The target is baseplate wedge protein 53 from an unclassified Algoriphagus, and the sequence used here may be a single domain of it. Its site combines helices bearing acidic, hydrophobic and polar side chains with neighboring strands.

Target sequence: MTQEFETQDQSIKESVTNDWFEKTIVGLSADQLTYETKTLDPQSREFYEQIATGNLSELMQKMTVNMQQYYFREIINAFFTELFTIRKSKKPKKLAFDYKGKQIMIWVEIPENDEKMEDDIFLSEATANYKFSNTGFNLSATIVEDSDKLPIPPHYINFEFQKV

Starting design, a minibinder of 69 residues: SLIERLRRSGSPREVKRDFYDYLVRNGITDYSLSFFENPDGYVVARLRMRYPDGSVVEEEFVLPIKVPR

The helical part of the site includes target E115, E118 and D119, then F122, L123, E125, A126, T127, N129 and Y130. Target N138 through T142 lie in a strand. The binder meets this surface with its second helix, its first strand and its C-terminal tail. All structures and binding outcomes here are computed predictions, not measurements. Each candidate is built from and compared with the parent sequence, meaning the best design at that point.

The first candidate carries E37A in the binder's first strand and R69Q at its C terminus. Bottom line on the pair: far poorer predicted binding. In the parent sequence, binder E37 makes a main-chain hydrogen bond with target A126, hydrogen bonds to T127 and rests against Y130, while binder R69 sits near the like charge of target R87. The variant cannot be placed on the target with confidence, so its contacts are unknown. Alanine lacks glutamate's reach and polar end, which may matter, but the effects of the two substitutions cannot be separated. Neither is kept.

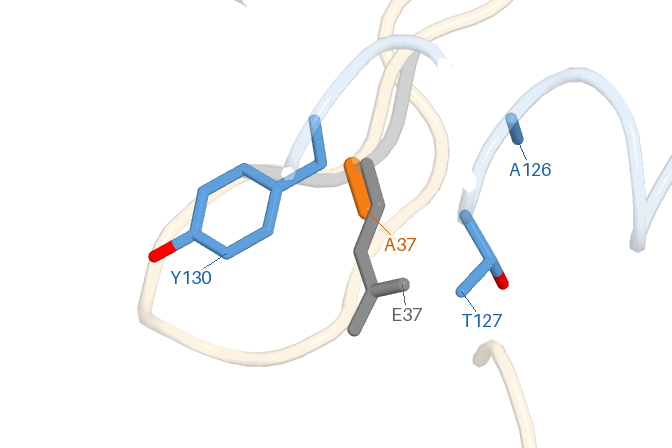
Binder substitution E37A beside target A126, T127 and Y130, with the old side chain in gray, the new one in orange and target residues in blue. In every panel, a dashed line is a polar contact in that particular model; a bond that most other predictions lack is treated as absent in the text.

Next is P12L, in the binder's second helix. Predicted effect: neutral for binding. Proline lies against target F122 and L123, and leucine covers the same pair, while binder V43 picks up a contact with target A126. This hydrophobic patch seems to accept either nonpolar side chain. The starting design remains the parent sequence.

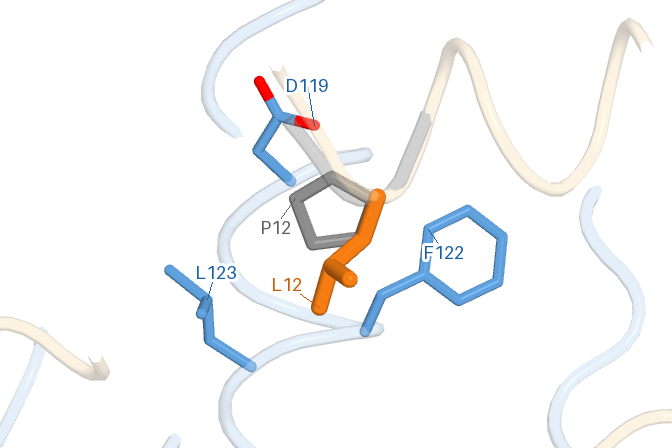
Binder substitution P12L with target D119, F122 and L123.

The E37F variant, modelled in complex with the target, appears to be a far weaker binder. Where glutamate meets target A126, T127 and Y130, phenylalanine leaves the binder without a reliable placement. An aromatic ring might seem a good partner for Y130, but it is bulkier and cannot replace the hydrogen bonding of a carboxylate. Changing binder position 37 is enough by itself to unsettle the predicted complex, and the substitution is dropped.

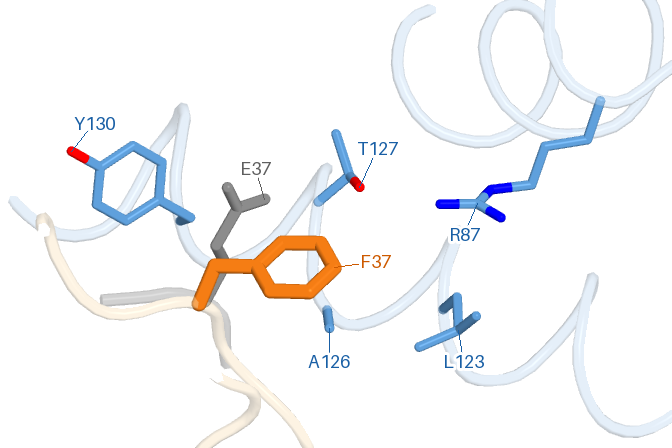
Binder substitution E37F with target R87, L123, A126, T127 and Y130.

In terms of predicted binding, R69S is a step backward from the parent sequence. The binder's terminal arginine lies close to target R87, and serine makes no lasting contact with the target. Removing a positive charge from beside another might be expected to help, so these contacts do not explain the loss. Acidic target E82 is also nearby and may favor arginine, though that is an inference. R69 stays.

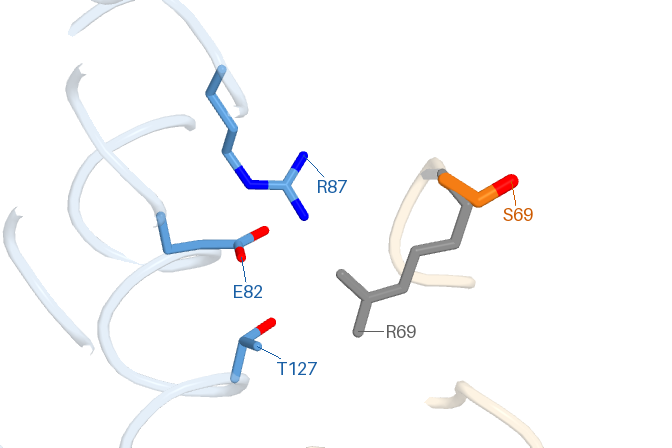
Binder substitution R69S with target E82, R87 and T127.

Bottom line on L2F, in the binder's first helix: predicted binding is essentially unaffected. Neither leucine nor phenylalanine keeps up any contact with the target, so the larger ring presumably has nothing to add to the interface. The parent sequence is unchanged.

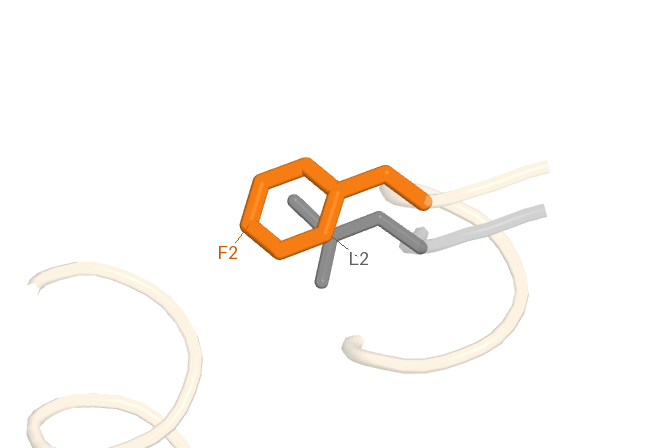
Binder substitution L2F, with no target residue close enough to be drawn.

For R13F, in the binder's second helix, the predicted effect is strongly unfavorable for binding. Arginine lies along target E115, E118, D119 and F122, forms salt bridges with E115 and D119, and shares a backbone hydrogen bond with D119. With phenylalanine, no dependable bound arrangement emerges. The likely reason is that this acidic patch needs a positive partner, and a ring that could suit F122 offers the carboxylates no countercharge. R13 is retained.

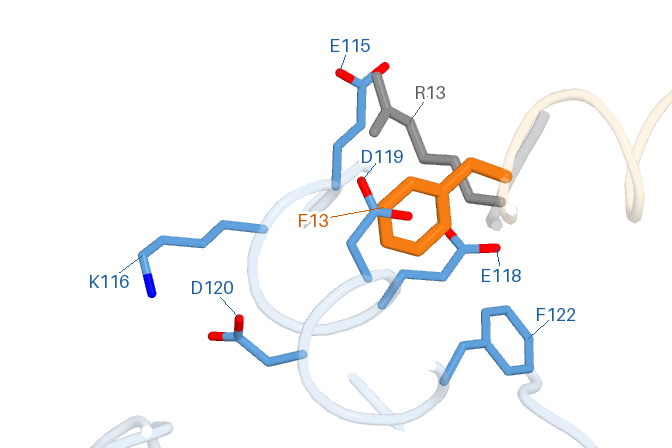
Binder substitution R13F, laid onto the earlier design's pose, with target E115, K116, E118, D119, D120 and F122.

Modelled with the target, the R13P variant looks like a much weaker binder. Its position on the target is uncertain, and proline cannot form arginine's salt bridges to target E115 and D119. Proline also lacks a backbone NH and may disturb the helix. Since phenylalanine fares poorly too, loss of the long, positive side chain is the simpler shared explanation. The candidate is set aside.

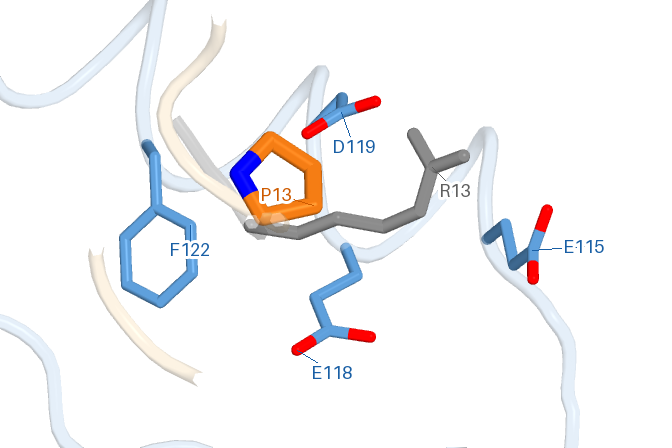
Binder substitution R13P, laid onto the earlier design's pose, with target E115, E118, D119 and F122.

As far as computed binding goes, E37D is a large step backward from the parent sequence. The contacts of binder E37 with target A126, T127 and Y130 give way to a complex too uncertain to interpret. Aspartate keeps the negative charge and is only one methylene shorter, so charge alone is insufficient. Glutamate's length probably lets it reach T127 while lying against Y130. E37 stays in place.

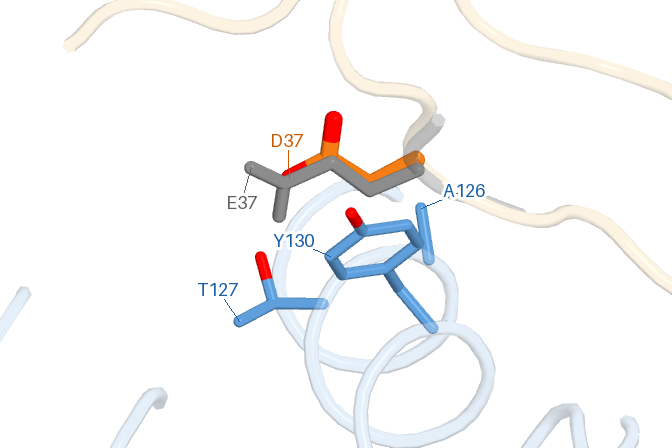
Binder substitution E37D with target A126, T127 and Y130.

Bottom line on S34A, in the binder's first strand: improved predicted binding. Serine only grazes target Q103, E125, N138, L139 and S140. Alanine's contacts are similarly light, with N129 in place of S140, and elsewhere binder K16 gains a salt bridge to target E125. One reading is that a methyl group is easier to bury here than a hydroxyl, allowing neighboring residues to settle more favorably. S34A is carried forward into the parent sequence.

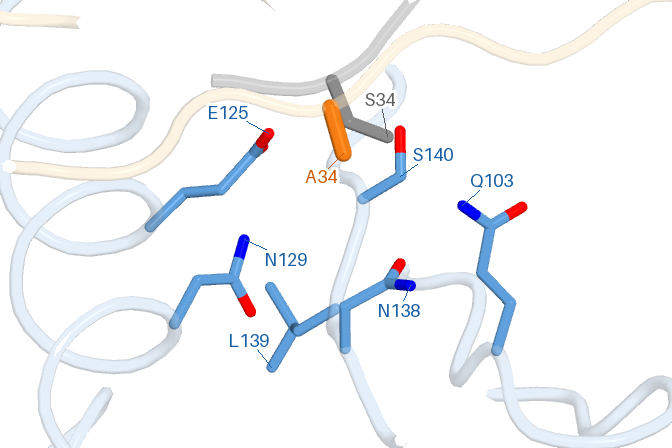
Binder substitution S34A with target Q103, E125, N129, N138, L139 and S140.

The next candidate combines F35Y and F36R in the same strand. Predicted effect: strongly unfavorable for binding. Binder Y35 preserves phenylalanine's packing against target F122, E125 and A126 and its backbone hydrogen bonds with E125 and N129. Binder R36 still meets target N129 but gives up the contact F36 has with N138, and binder K16 loses a hydrogen bond to target S140. The cost could come from burying a hydroxyl at 35, from trading a ring for a flexible charged chain at 36, or from both. Neither substitution is kept.

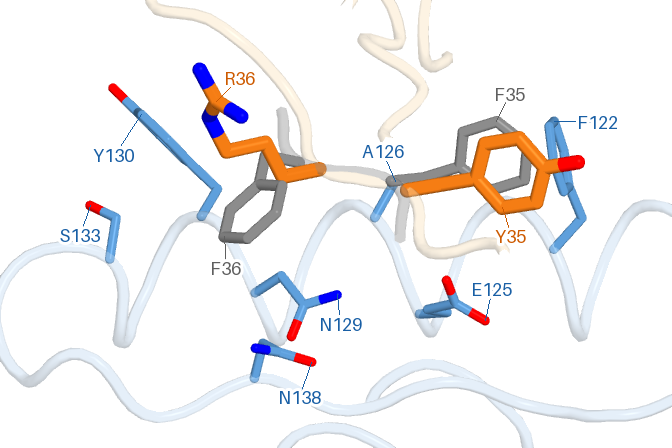
Binder substitutions F35Y and F36R with target F122, E125, A126, N129, Y130, S133 and N138.

The variant with P12L and F35L, modelled in complex with the target, is seemingly a stronger binder. In this parent sequence binder P12 touches target F122, whereas L12 reaches L123 as well. Binder L35 retains the packing against target F122, E125 and A126 and the backbone hydrogen bonds with E125 and N129, while binder R13 loses its contact with F122. P12L alone is neutral in the starting design, which hints that the smaller side chain at 35 contributes, but the background differs and F35L is not tested alone. Both substitutions join the parent sequence.

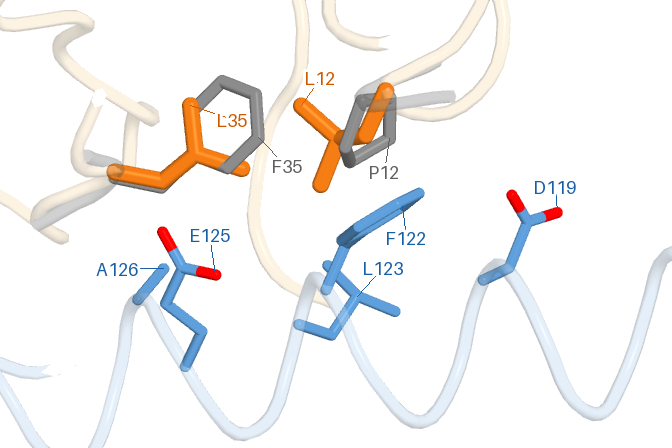
Binder substitutions P12L and F35L with target D119, F122, L123, E125 and A126.

In terms of predicted binding, L12A is neither a gain nor a loss relative to the parent sequence. Alanine keeps leucine's contact with target F122 but falls short of L123, and binder L35 no longer rests on F122. With proline, leucine and alanine all tolerated, side-chain size at binder position 12 seems to matter little. L12 remains.

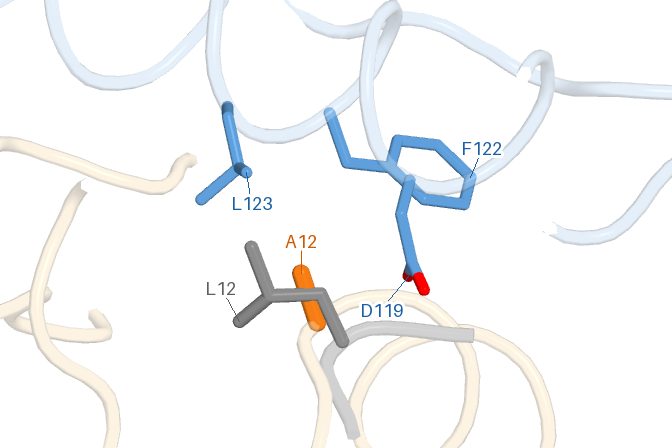
Binder substitution L12A with target D119, F122 and L123.

Bottom line on Y20T in the binder's second helix together with A34K in its first strand: far poorer predicted binding. In the parent sequence, binder Y20 hydrogen bonds to target T142 and binder A34 sits against target N138. The variant has no trustworthy bound position. Threonine may be too short to reach T142, and lysine may crowd a spot that accommodates serine or alanine, but the loss cannot be assigned to either alone. Both are discarded.

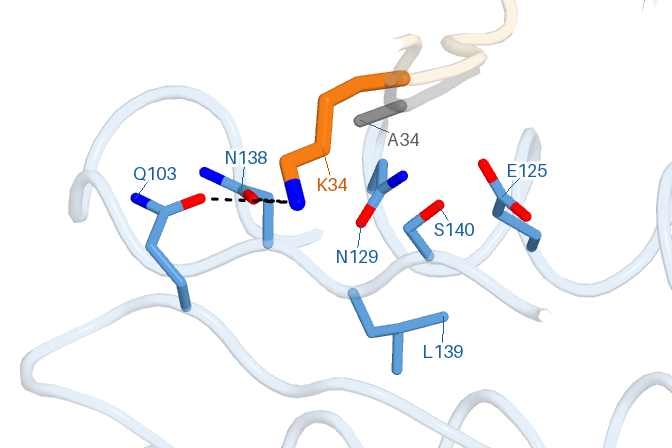
Binder substitution A34K with target Q103, E125, N129, N138, L139 and S140.

For E37K paired with P68D in the binder's tail, the predicted effect is strongly unfavorable for binding. Binder K37 keeps the main-chain hydrogen bond with target A126 and the contact with Y130, but loses the hydrogen bond to T127 and the packing against A126. Binder D68 exchanges proline's contact with target L123 for a salt bridge to R87, and binder R13 loses its salt bridge to target E115. The new charge pair evidently does not compensate. The result fits a need for glutamate at 37, although P68D may share the cost. The parent sequence stands.

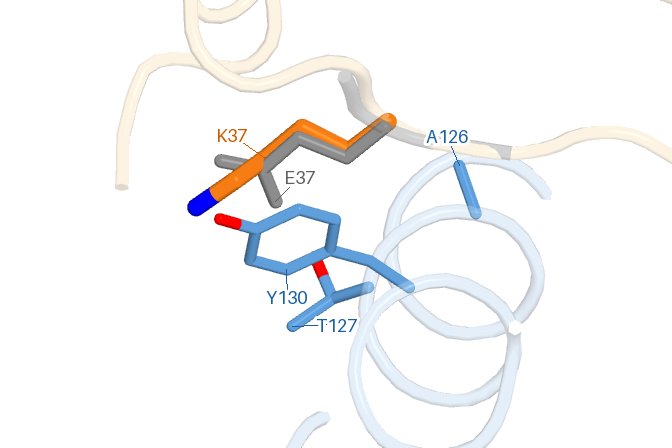
Binder substitution E37K with target A126, T127 and Y130.

Modelled against the target, the L33M variant seems no different as a binder. This residue in the binder's first strand makes a backbone hydrogen bond with target S140 as either leucine or methionine. A main-chain interaction would plausibly be indifferent to an exchange of similar hydrophobic side chains. L33 is retained.

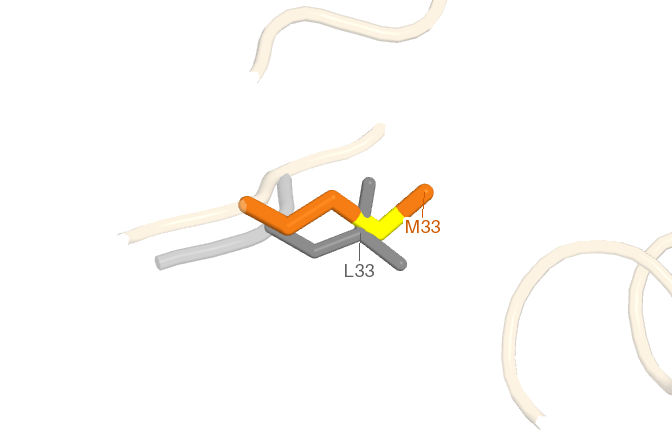
Binder substitution L33M, with no target residue near enough to be shown.

In terms of predicted binding, S11N is an improvement over the parent sequence. The position lies in the loop just before the binder's second helix, and neither serine nor asparagine holds a contact with the target. Elsewhere, binder R13 regains its contact with target F122 as binder L35 loses its own. Asparagine may alter how the start of the helix is capped, but the contacts do not clearly account for the gain. S11N is carried forward.

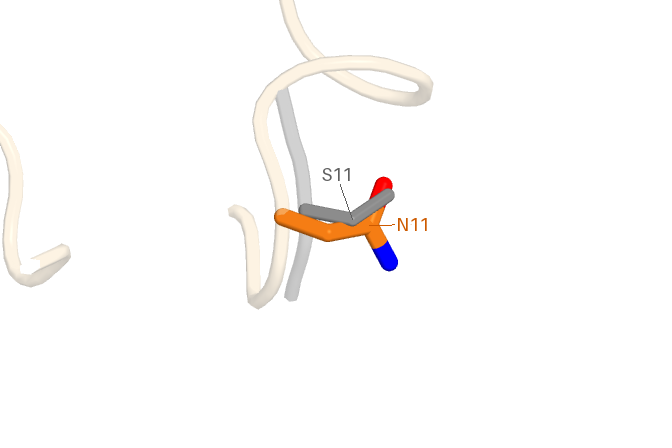
Binder substitution S11N, with no target residue close enough to be drawn.

Bottom line on L23A, in the binder's second helix: predicted binding is about the same. Neither side chain engages the target steadily. Binder L35 recovers its contact with target F122, which suggests that this contact can come and go without deciding the outcome. The substitution is not adopted.

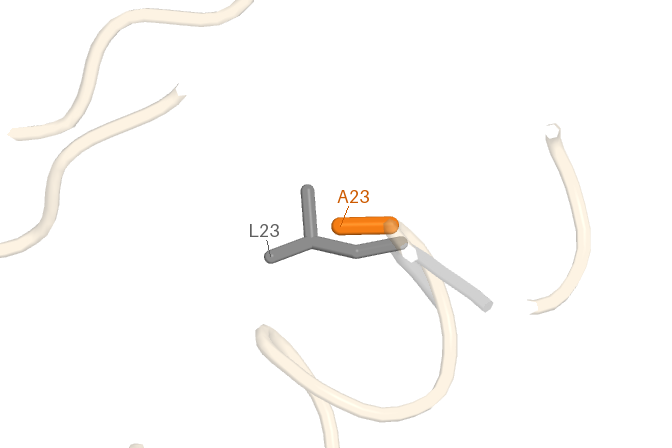
Binder substitution L23A, with no target residue near enough to appear.

The best design overall carries S11N, P12L, S34A and F35L. It is predicted to bind far better than the starting design, and its interface is modelled with confidence.

Final sequence: SLIERLRRSGNLREVKRDFYDYLVRNGITDYSLALFENPDGYVVARLRMRYPDGSVVEEEFVLPIKVPR

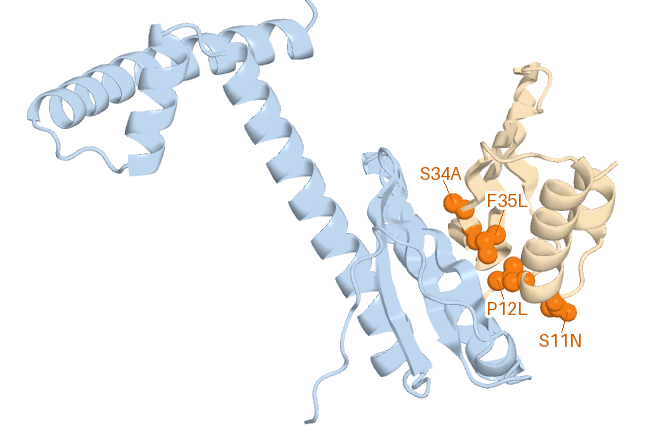
The whole final complex, with the target in pale blue, the binder in pale orange and the side chains that differ from the start as orange spheres.

The predictions favor a binder that keeps R13 and E37, the positions where single substitutions cost the most. Arginine at 13 supplies a long, positive side chain for target E115 and D119. Glutamate at 37 meets target A126, T127 and Y130, and even aspartate does not replace it. In the final model, binder K16 adds a salt bridge to target E125 and hydrogen bonds to S140 and A141, and binder D30 pairs with target K100. In the tail, binder P68 rests on target L123, and binder R69, favored over serine, pairs with target E82 despite the nearby R87.

Along the binder's first strand, the favored pattern is backbone hydrogen bonding at 33, 35 and 37, with a small alanine at 34, leucine at 35 against target E125 and A126, and phenylalanine at 36 against target N129, S133 and N138. The side-chain preferences at 35 and 36 rest on paired substitutions and are less certain. Binder position 12 accepts nonpolar residues of several sizes beside target F122, and asparagine is preferred to serine at 11, while the changes tried at 2, 23 and 33 make little difference. For predicted binding, the changes to avoid are replacing R13 or E37, shortening R69 to serine, and introducing the pairs F35Y with F36R or Y20T with A34K.